Side-chain substitutions in a minibinder against a methyltransferase DNA-binding domain protein

The target is a methylated-DNA-[protein]-cysteine S-methyltransferase DNA binding domain-containing protein from leotiomyceta.

Target sequence: MPRSDEAQAFFHAVYSAVQEIPHGKVTTYGHIAMLVGTPQRPRQVGVCLKHLPADPSQPFNHENVPWQRVINSKGQISPRIPLTS

Starting binder sequence: SPPIAHMDENGKITFGGKTPADYLKEKGKKLGVPPVVVLALFAGDDDDDDDDDDDEAAKAKKNLTPENIAQMKRFTKTKEFQSFLDAIAKAIQ

This is the structural model for those sequences.
């Protein structure tokens, strides 16, 4: 459970930015990283999406954050994002 | 004319046989956008794998200047970048 306000703020910024991707559109991890003010850290965007909660009672969860609209450098959607373990 | 992206059965996207990163580097070059800017937009989840980390994309991310970041912001507004993303979106659907 993260205790850092900075880490929570970054998770929130990433999830909010991904939520703004319109239906039928996609973007890249690097573009999201730029939008949230960390253009050097697209890996951290990927980490955020891998930790996206499945629990629908959470404010950001895999049902309300369209993780499938974010693609990697190979043009693929990460196959692990929907699974939180 | 809009580009056409192709998706194989494994979900891999190509543009006329090129990777999305290579395709976009070509488009950026024609617009005078440095490869470092294009590669920074494509830093992916390859830190997830134990792949070699000495590739140009990882190096480019470390060396972004304020000018490169301004170039990124302008490039993401171009029809070239937006059409590229739209082509991928259509191939996924």
């Amino acid at each position: 459970m993260p205790r850092s306000d900075e880490a929570q703020a970054f998770f929130h910024a990433v999830y909010s930015a991904v939520q703004e991707i319109p239906h039928g559109k996609v973007t890249t991890y690097g573009h999201i990283a730029m939008l949230v003010g960390t253009p050097q850290r697209p890996r951290q965007v990927g980490v955020c999406l891998k930790h996206l909660p499945a629990d629908p009672s959470q404010p950001f969860n895999h049902e309300n954050v369209p993780w499938q609209r974010v693609i990697n450098s190979k043009g693929q959607i990460s196959p692990r994002i929907p699974l939180t373990s | 004319s809009p580009p056409i992206a192709h998706m194989d059965e494994n979900g891999k996207i190509t543009f006329g046989g090129k990777t999305p990163a290579d395709y976009l580097k070509e488009k950026g070059k024609k617009l005078g956008v440095p490869p470092v800017v294009v590669l920074a937009l494509f830093a992916g989840d390859d830190d997830d794998d134990d792949d070699d980390d000495d590739d140009e994309a990882a190096k480019a991310k470390k060396n972004l200047t304020p000018e490169n970041i301004a170039q990124m912001k302008r490039f993401t507004k171009t029809k070239e970048f937006q059409s590229f993303l739209d082509a991928i979106a259509k191939a996924i659907q």

Every structure and every effect on binding described here is predicted by computation rather than measured.

1. The variant I13Y/K61H/I88V is predicted to be harmless but no better, so the starting design remains the parent sequence, the best so far. On binder helix 3, H61 keeps the lysine's contact with target P42 and adds Q40. Binder Y13 still rests on target G75, and binder V88 on target V26 and I71.

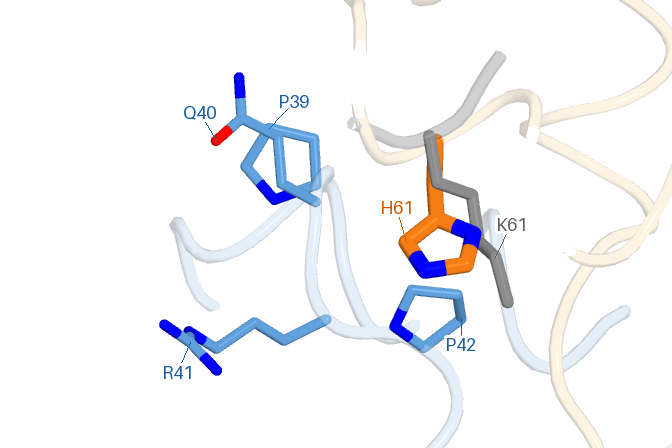
K61H beside target Q40 and P42, with the old side chain in gray, the new one in orange and target residues in blue. These views use one predicted model apiece and draw its polar contacts as dashes; the description keeps to bonds found in a majority of the models.

2. A21I/I92L outperforms the parent sequence in silico and replaces it. Binder position 21 grazes target S73 before and after, while position 92 exchanges packing on target I77 for light contact with V26, I71 and G75. Binder I88 loses target V26, but the backbone of binder G11 gains a hydrogen bond to target Q76. The benefit may be indirect, and neither substitution can be credited alone.

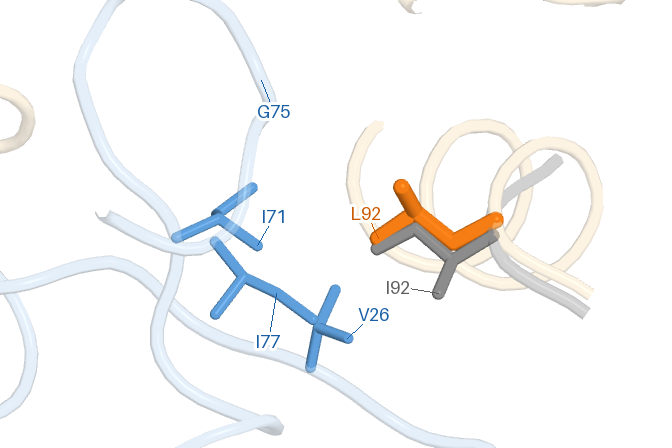
I92L among target V26, I71, G75 and I77.

3. With P34A/A60G, predicted binding is essentially unchanged, and the parent sequence stays. Neither binder position, in a loop and helix 3 respectively, engages the target steadily before or after, which probably explains the tolerance.

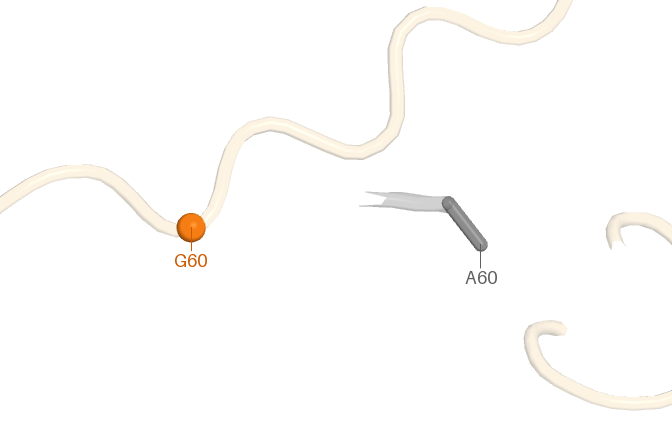
A60G, with the old binder superimposed on the new pose and no target residue near enough to draw.

4. L85I is predicted to impair binding and is dropped. On binder helix 5, leucine lies against target V26 and T27, whereas isoleucine reaches only V26. Binder M72 and F81 also lose target P39 and H31, respectively, although binder D45 gains a hydrogen bond to the target S73 backbone. Branching nearer the backbone may seat this helix less well.

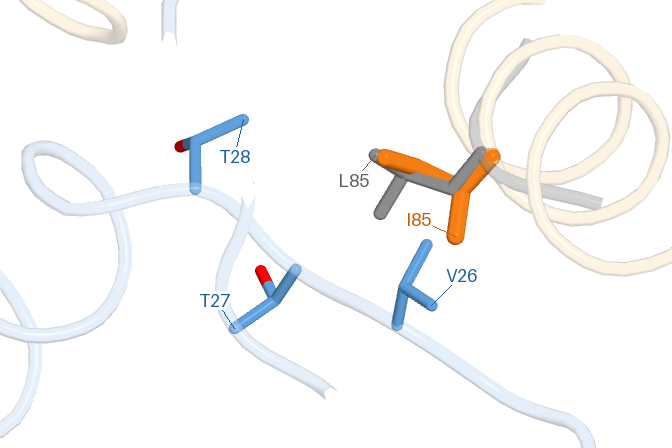
L85I next to target V26, T27 and T28.

5. The predicted effect of K61A is positive, and this variant becomes the parent sequence. The lysine only brushes target Q40, but alanine settles against both Q40 and P42. A small, uncharged side chain plausibly fits better here, near target R43. The gain comes despite lost packing of binder M72 on target P39 and binder T76 on target M34.

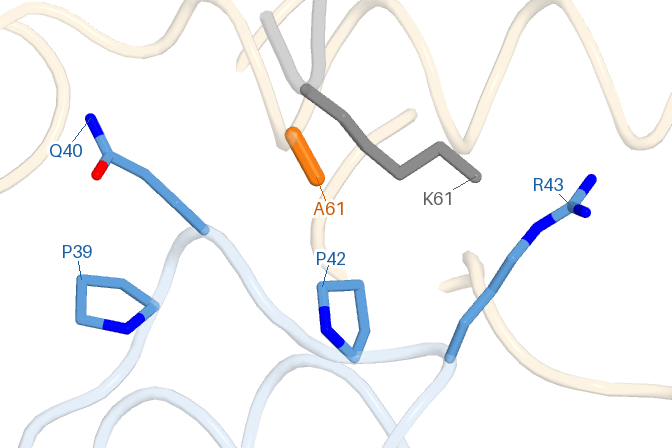
K61A with target P39, Q40, P42 and R43.

6. L41Q makes the modelled interface deteriorate sharply and is discarded. In binder helix 2, L41 lies against target H31 while its backbone hydrogen-bonds to target T28 and G30. The variant cannot be placed reliably on the target, so its contacts are unknown. Leucine's nonpolar side chain may hold that backbone in position.

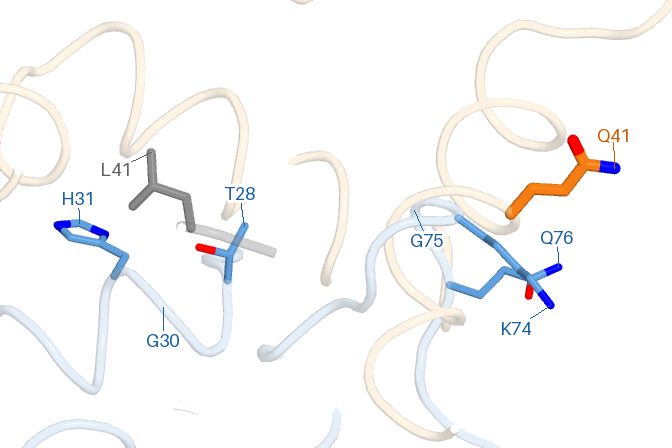
L41Q, overlaid on the earlier pose, near target T28, G30 and H31.

7. D45S/D54Q/D86E underperforms in silico and is not kept. Binder D45 packs against target N72 and hydrogen-bonds to S73, whereas serine merely skims target Y29 and G46. Binder E86 loses the aspartate's salt bridge to target K25 despite keeping its charge. Binder Q54 retains a backbone hydrogen bond to target R43 and adds a bond to S73, apparently too little to compensate.

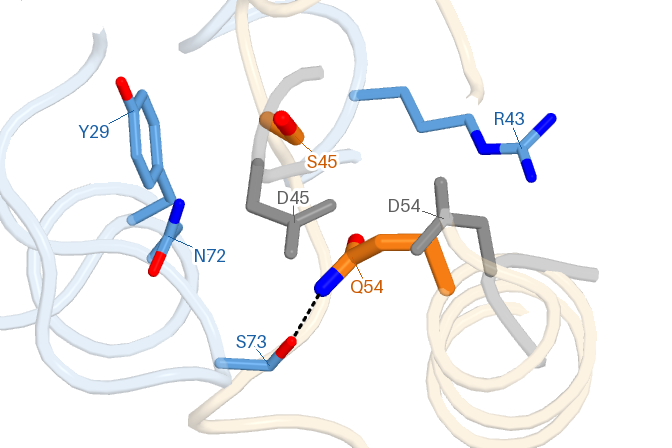
D45S and D54Q with target Y29, R43, N72 and S73.

8. K12L is predicted to be neutral, leaving the parent sequence in place. On binder strand 2, leucine turns a glancing contact with target Q76 into packing against K74 and Q76. Nonpolar contact with these flexible, polar residues seems to offer little.

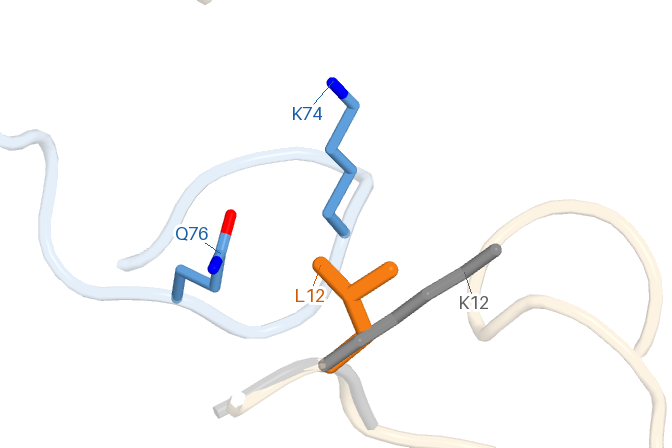
K12L alongside target K74 and Q76.

9. For A40I/A61K/L92A the predicted effect is strongly negative, and the variant is set aside. The restored binder K61 sits near the like charge of target R43, consistent with the benefit of K61A. Binder A92 gives up leucine's light contacts with target V26, I71 and G75, while position 40 stays marginal. Repulsion and lost nonpolar contact may both contribute.

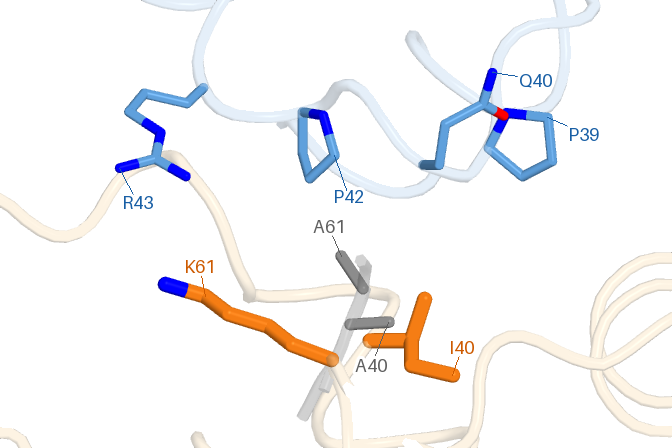
A61K and A40I near target P39, Q40, P42 and R43.

10. L64R/A89R is predicted to be very harmful and is rejected. Binder loop residue L64 covers target P39 and Q40, with a backbone hydrogen bond to Q40, and binder A89 sits against target V26. No dependable pose emerges for the variant. Long, charged arginines presumably suit these largely nonpolar contacts poorly, though either could be responsible.

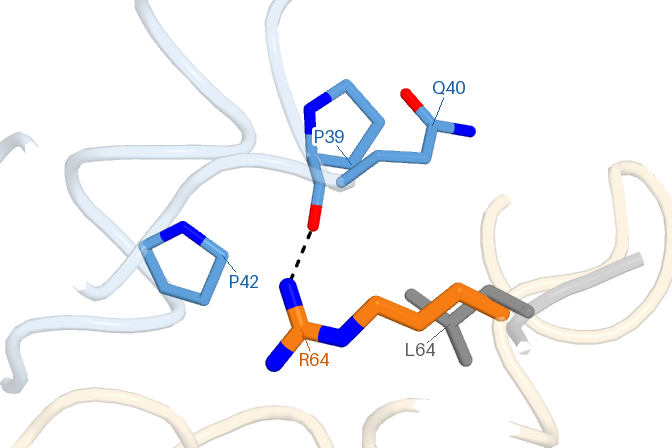
L64R beside target P39, Q40 and P42.

11. I13M/L41H/Q93S underperforms severely in silico, and the parent sequence stands. In the parent, binder I13 rests on target G75 and binder Q93 grazes target G24, but the variant's placement is too uncertain to assign contacts. Given L41Q, the likeliest cause is losing the leucine against target H31, although it is not isolated here.

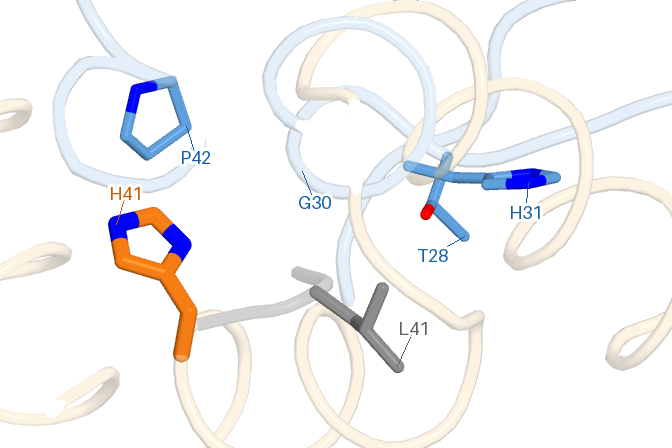
L41H, overlaid on the earlier pose, with target T28, G30, H31 and P42.

12. The modelled interface deteriorates with G17K/A43D/G44D, which is not retained. Binder position 17 makes no stable contact, 43 still meets target P42, and 44 still skims target Y29 and R43. Packing even increases elsewhere, so the contacts do not explain the result.

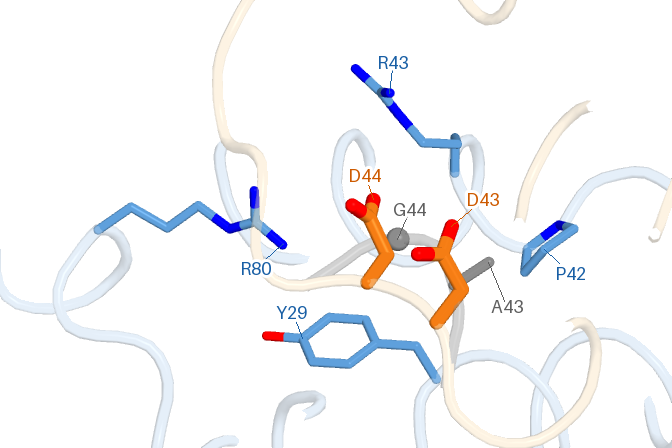
G44D and A43D near target Y29, P42, R43 and R80.

13. K62R/L64Y/D86N is predicted to impair binding and is left behind. Binder Y64 still covers target P39 and Q40 but lacks the backbone hydrogen bond, and binder R62 loses a faint contact with Q40. Binder A61 comes away from target Q40 and P42, perhaps displaced by the tyrosine. Neutral binder N86 also forfeits the salt bridge to target K25, so several causes are possible.

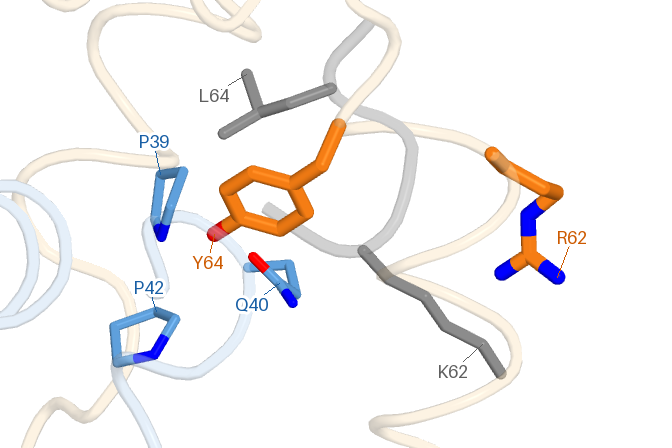
L64Y and K62R beside target P39, Q40 and P42.

14. K12L/P20N/F42Y has a large negative predicted effect and is abandoned. In the parent, binder P20 meets target K74, and binder F42 lies against target T28, N72 and S73. In the variant the binder shifts, and none of the substituted residues holds a steady contact. Since K12L alone is harmless in silico, suspicion falls on the lost proline or the added hydroxyl.

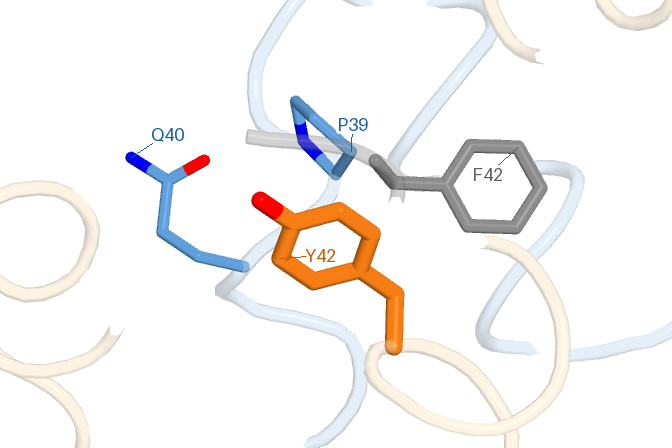
F42Y, with the old binder superimposed on the new pose, near target P39 and Q40.

15. I13F/L41H is predicted to impair binding severely and is not adopted. The parent's contacts with target G75, T28, G30 and H31 give way to an unreliable pose. An aromatic residue at binder position 13 is tolerated in variant 1, which again points to the loss of binder L41.

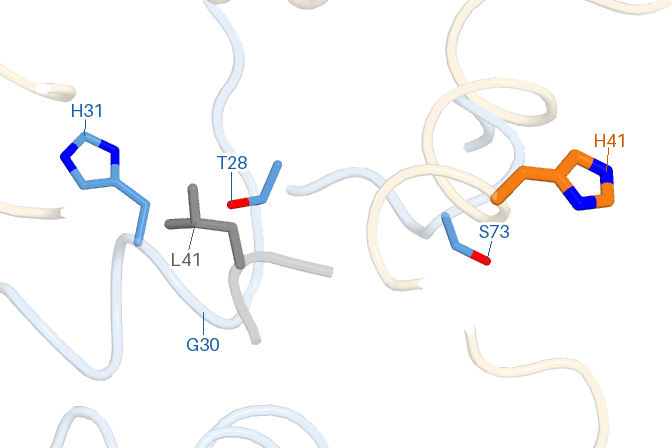
L41H, overlaid on the earlier pose, with target T28, G30, H31 and S73.

16. With D49N/L85F, the modelled interface deteriorates greatly, so the parent sequence is kept. Binder position 49 has no stable contact either way. Binder F85 extends beyond target V26 and T27 to T28 and I71, but binder P20 loses target K74, and binder F42 and D45 lose packing on target N72. The larger ring may lever those regions apart.

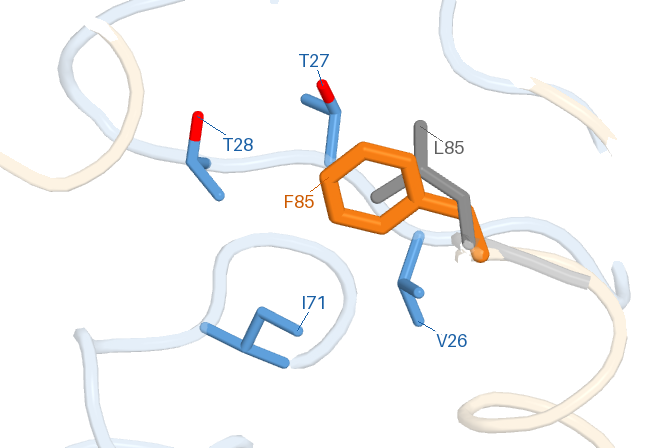
L85F among target V26, T27, T28 and I71.

17. F42L/D47R/D49N is predicted to improve binding and is carried forward. Locally this is surprising: binder L42 keeps only target S73, and binder R47 trades a salt bridge with target K50 for proximity to positively charged K74. Binder N49 remains unengaged. Elsewhere, however, binder I21 packs against target S73, binder A43 forms a backbone-to-backbone hydrogen bond with target G30, and binder D46 hydrogen-bonds to target Y29. The loop may settle more favorably, though no single substitution can be credited.

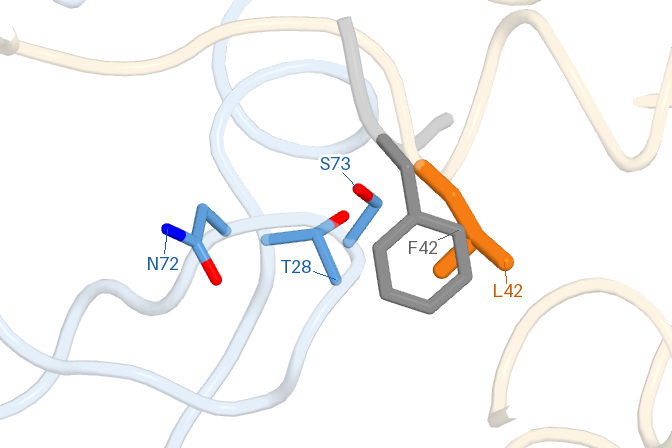
F42L next to target T28, N72 and S73.

The best design overall is variant 17, which carries A21I/F42L/D47R/D49N/K61A/I92L. It far outperforms the starting design in silico, and its interface is predicted with confidence.

Final sequence: SPPIAHMDENGKITFGGKTPIDYLKEKGKKLGVPPVVVLALLAGDDRDNDDDDDDEAAKAAKNLTPENIAQMKRFTKTKEFQSFLDAIAKALQ

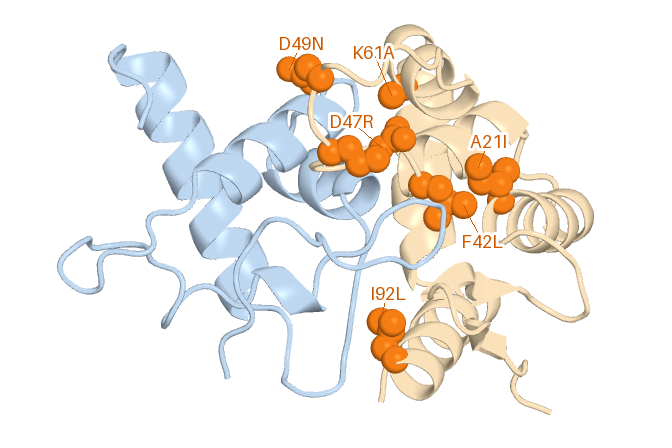
The final complex, with the target in pale blue, the binder in pale orange and side chains that differ from the start as orange spheres.

Above all, the predictions favor leucine at binder position 41, against target H31 with its backbone bonded to T28. They also favor leucine at binder position 85, against target T27, and a small, uncharged alanine at 61, against target Q40 and P42. Around these, binder L64 and I69 cover target P39, binder M72, K73 and T76 meet target M34, and binder I88, A89 and L92 provide nonpolar contact with target I71, V26 and I77. Binder I21 and L42 meet target S73, though each arrives with other substitutions. Aspartates supply polar contacts: binder D45 with target N72, D46 with target Y29 and S78, D48 with target K50, and D86 with target K25.

In the binder, the predictions disfavor polar replacements at 41, isoleucine at 85 and lysine at 61. Less certainly, because the evidence comes from combined substitutions, they disfavor phenylalanine at 85, tyrosine at 42 or 64, arginine at 64 or 89, and replacing P20, D45 or D86. Extra contact at one position is a poor guide to predicted binding unless the rest of the interface stays seated.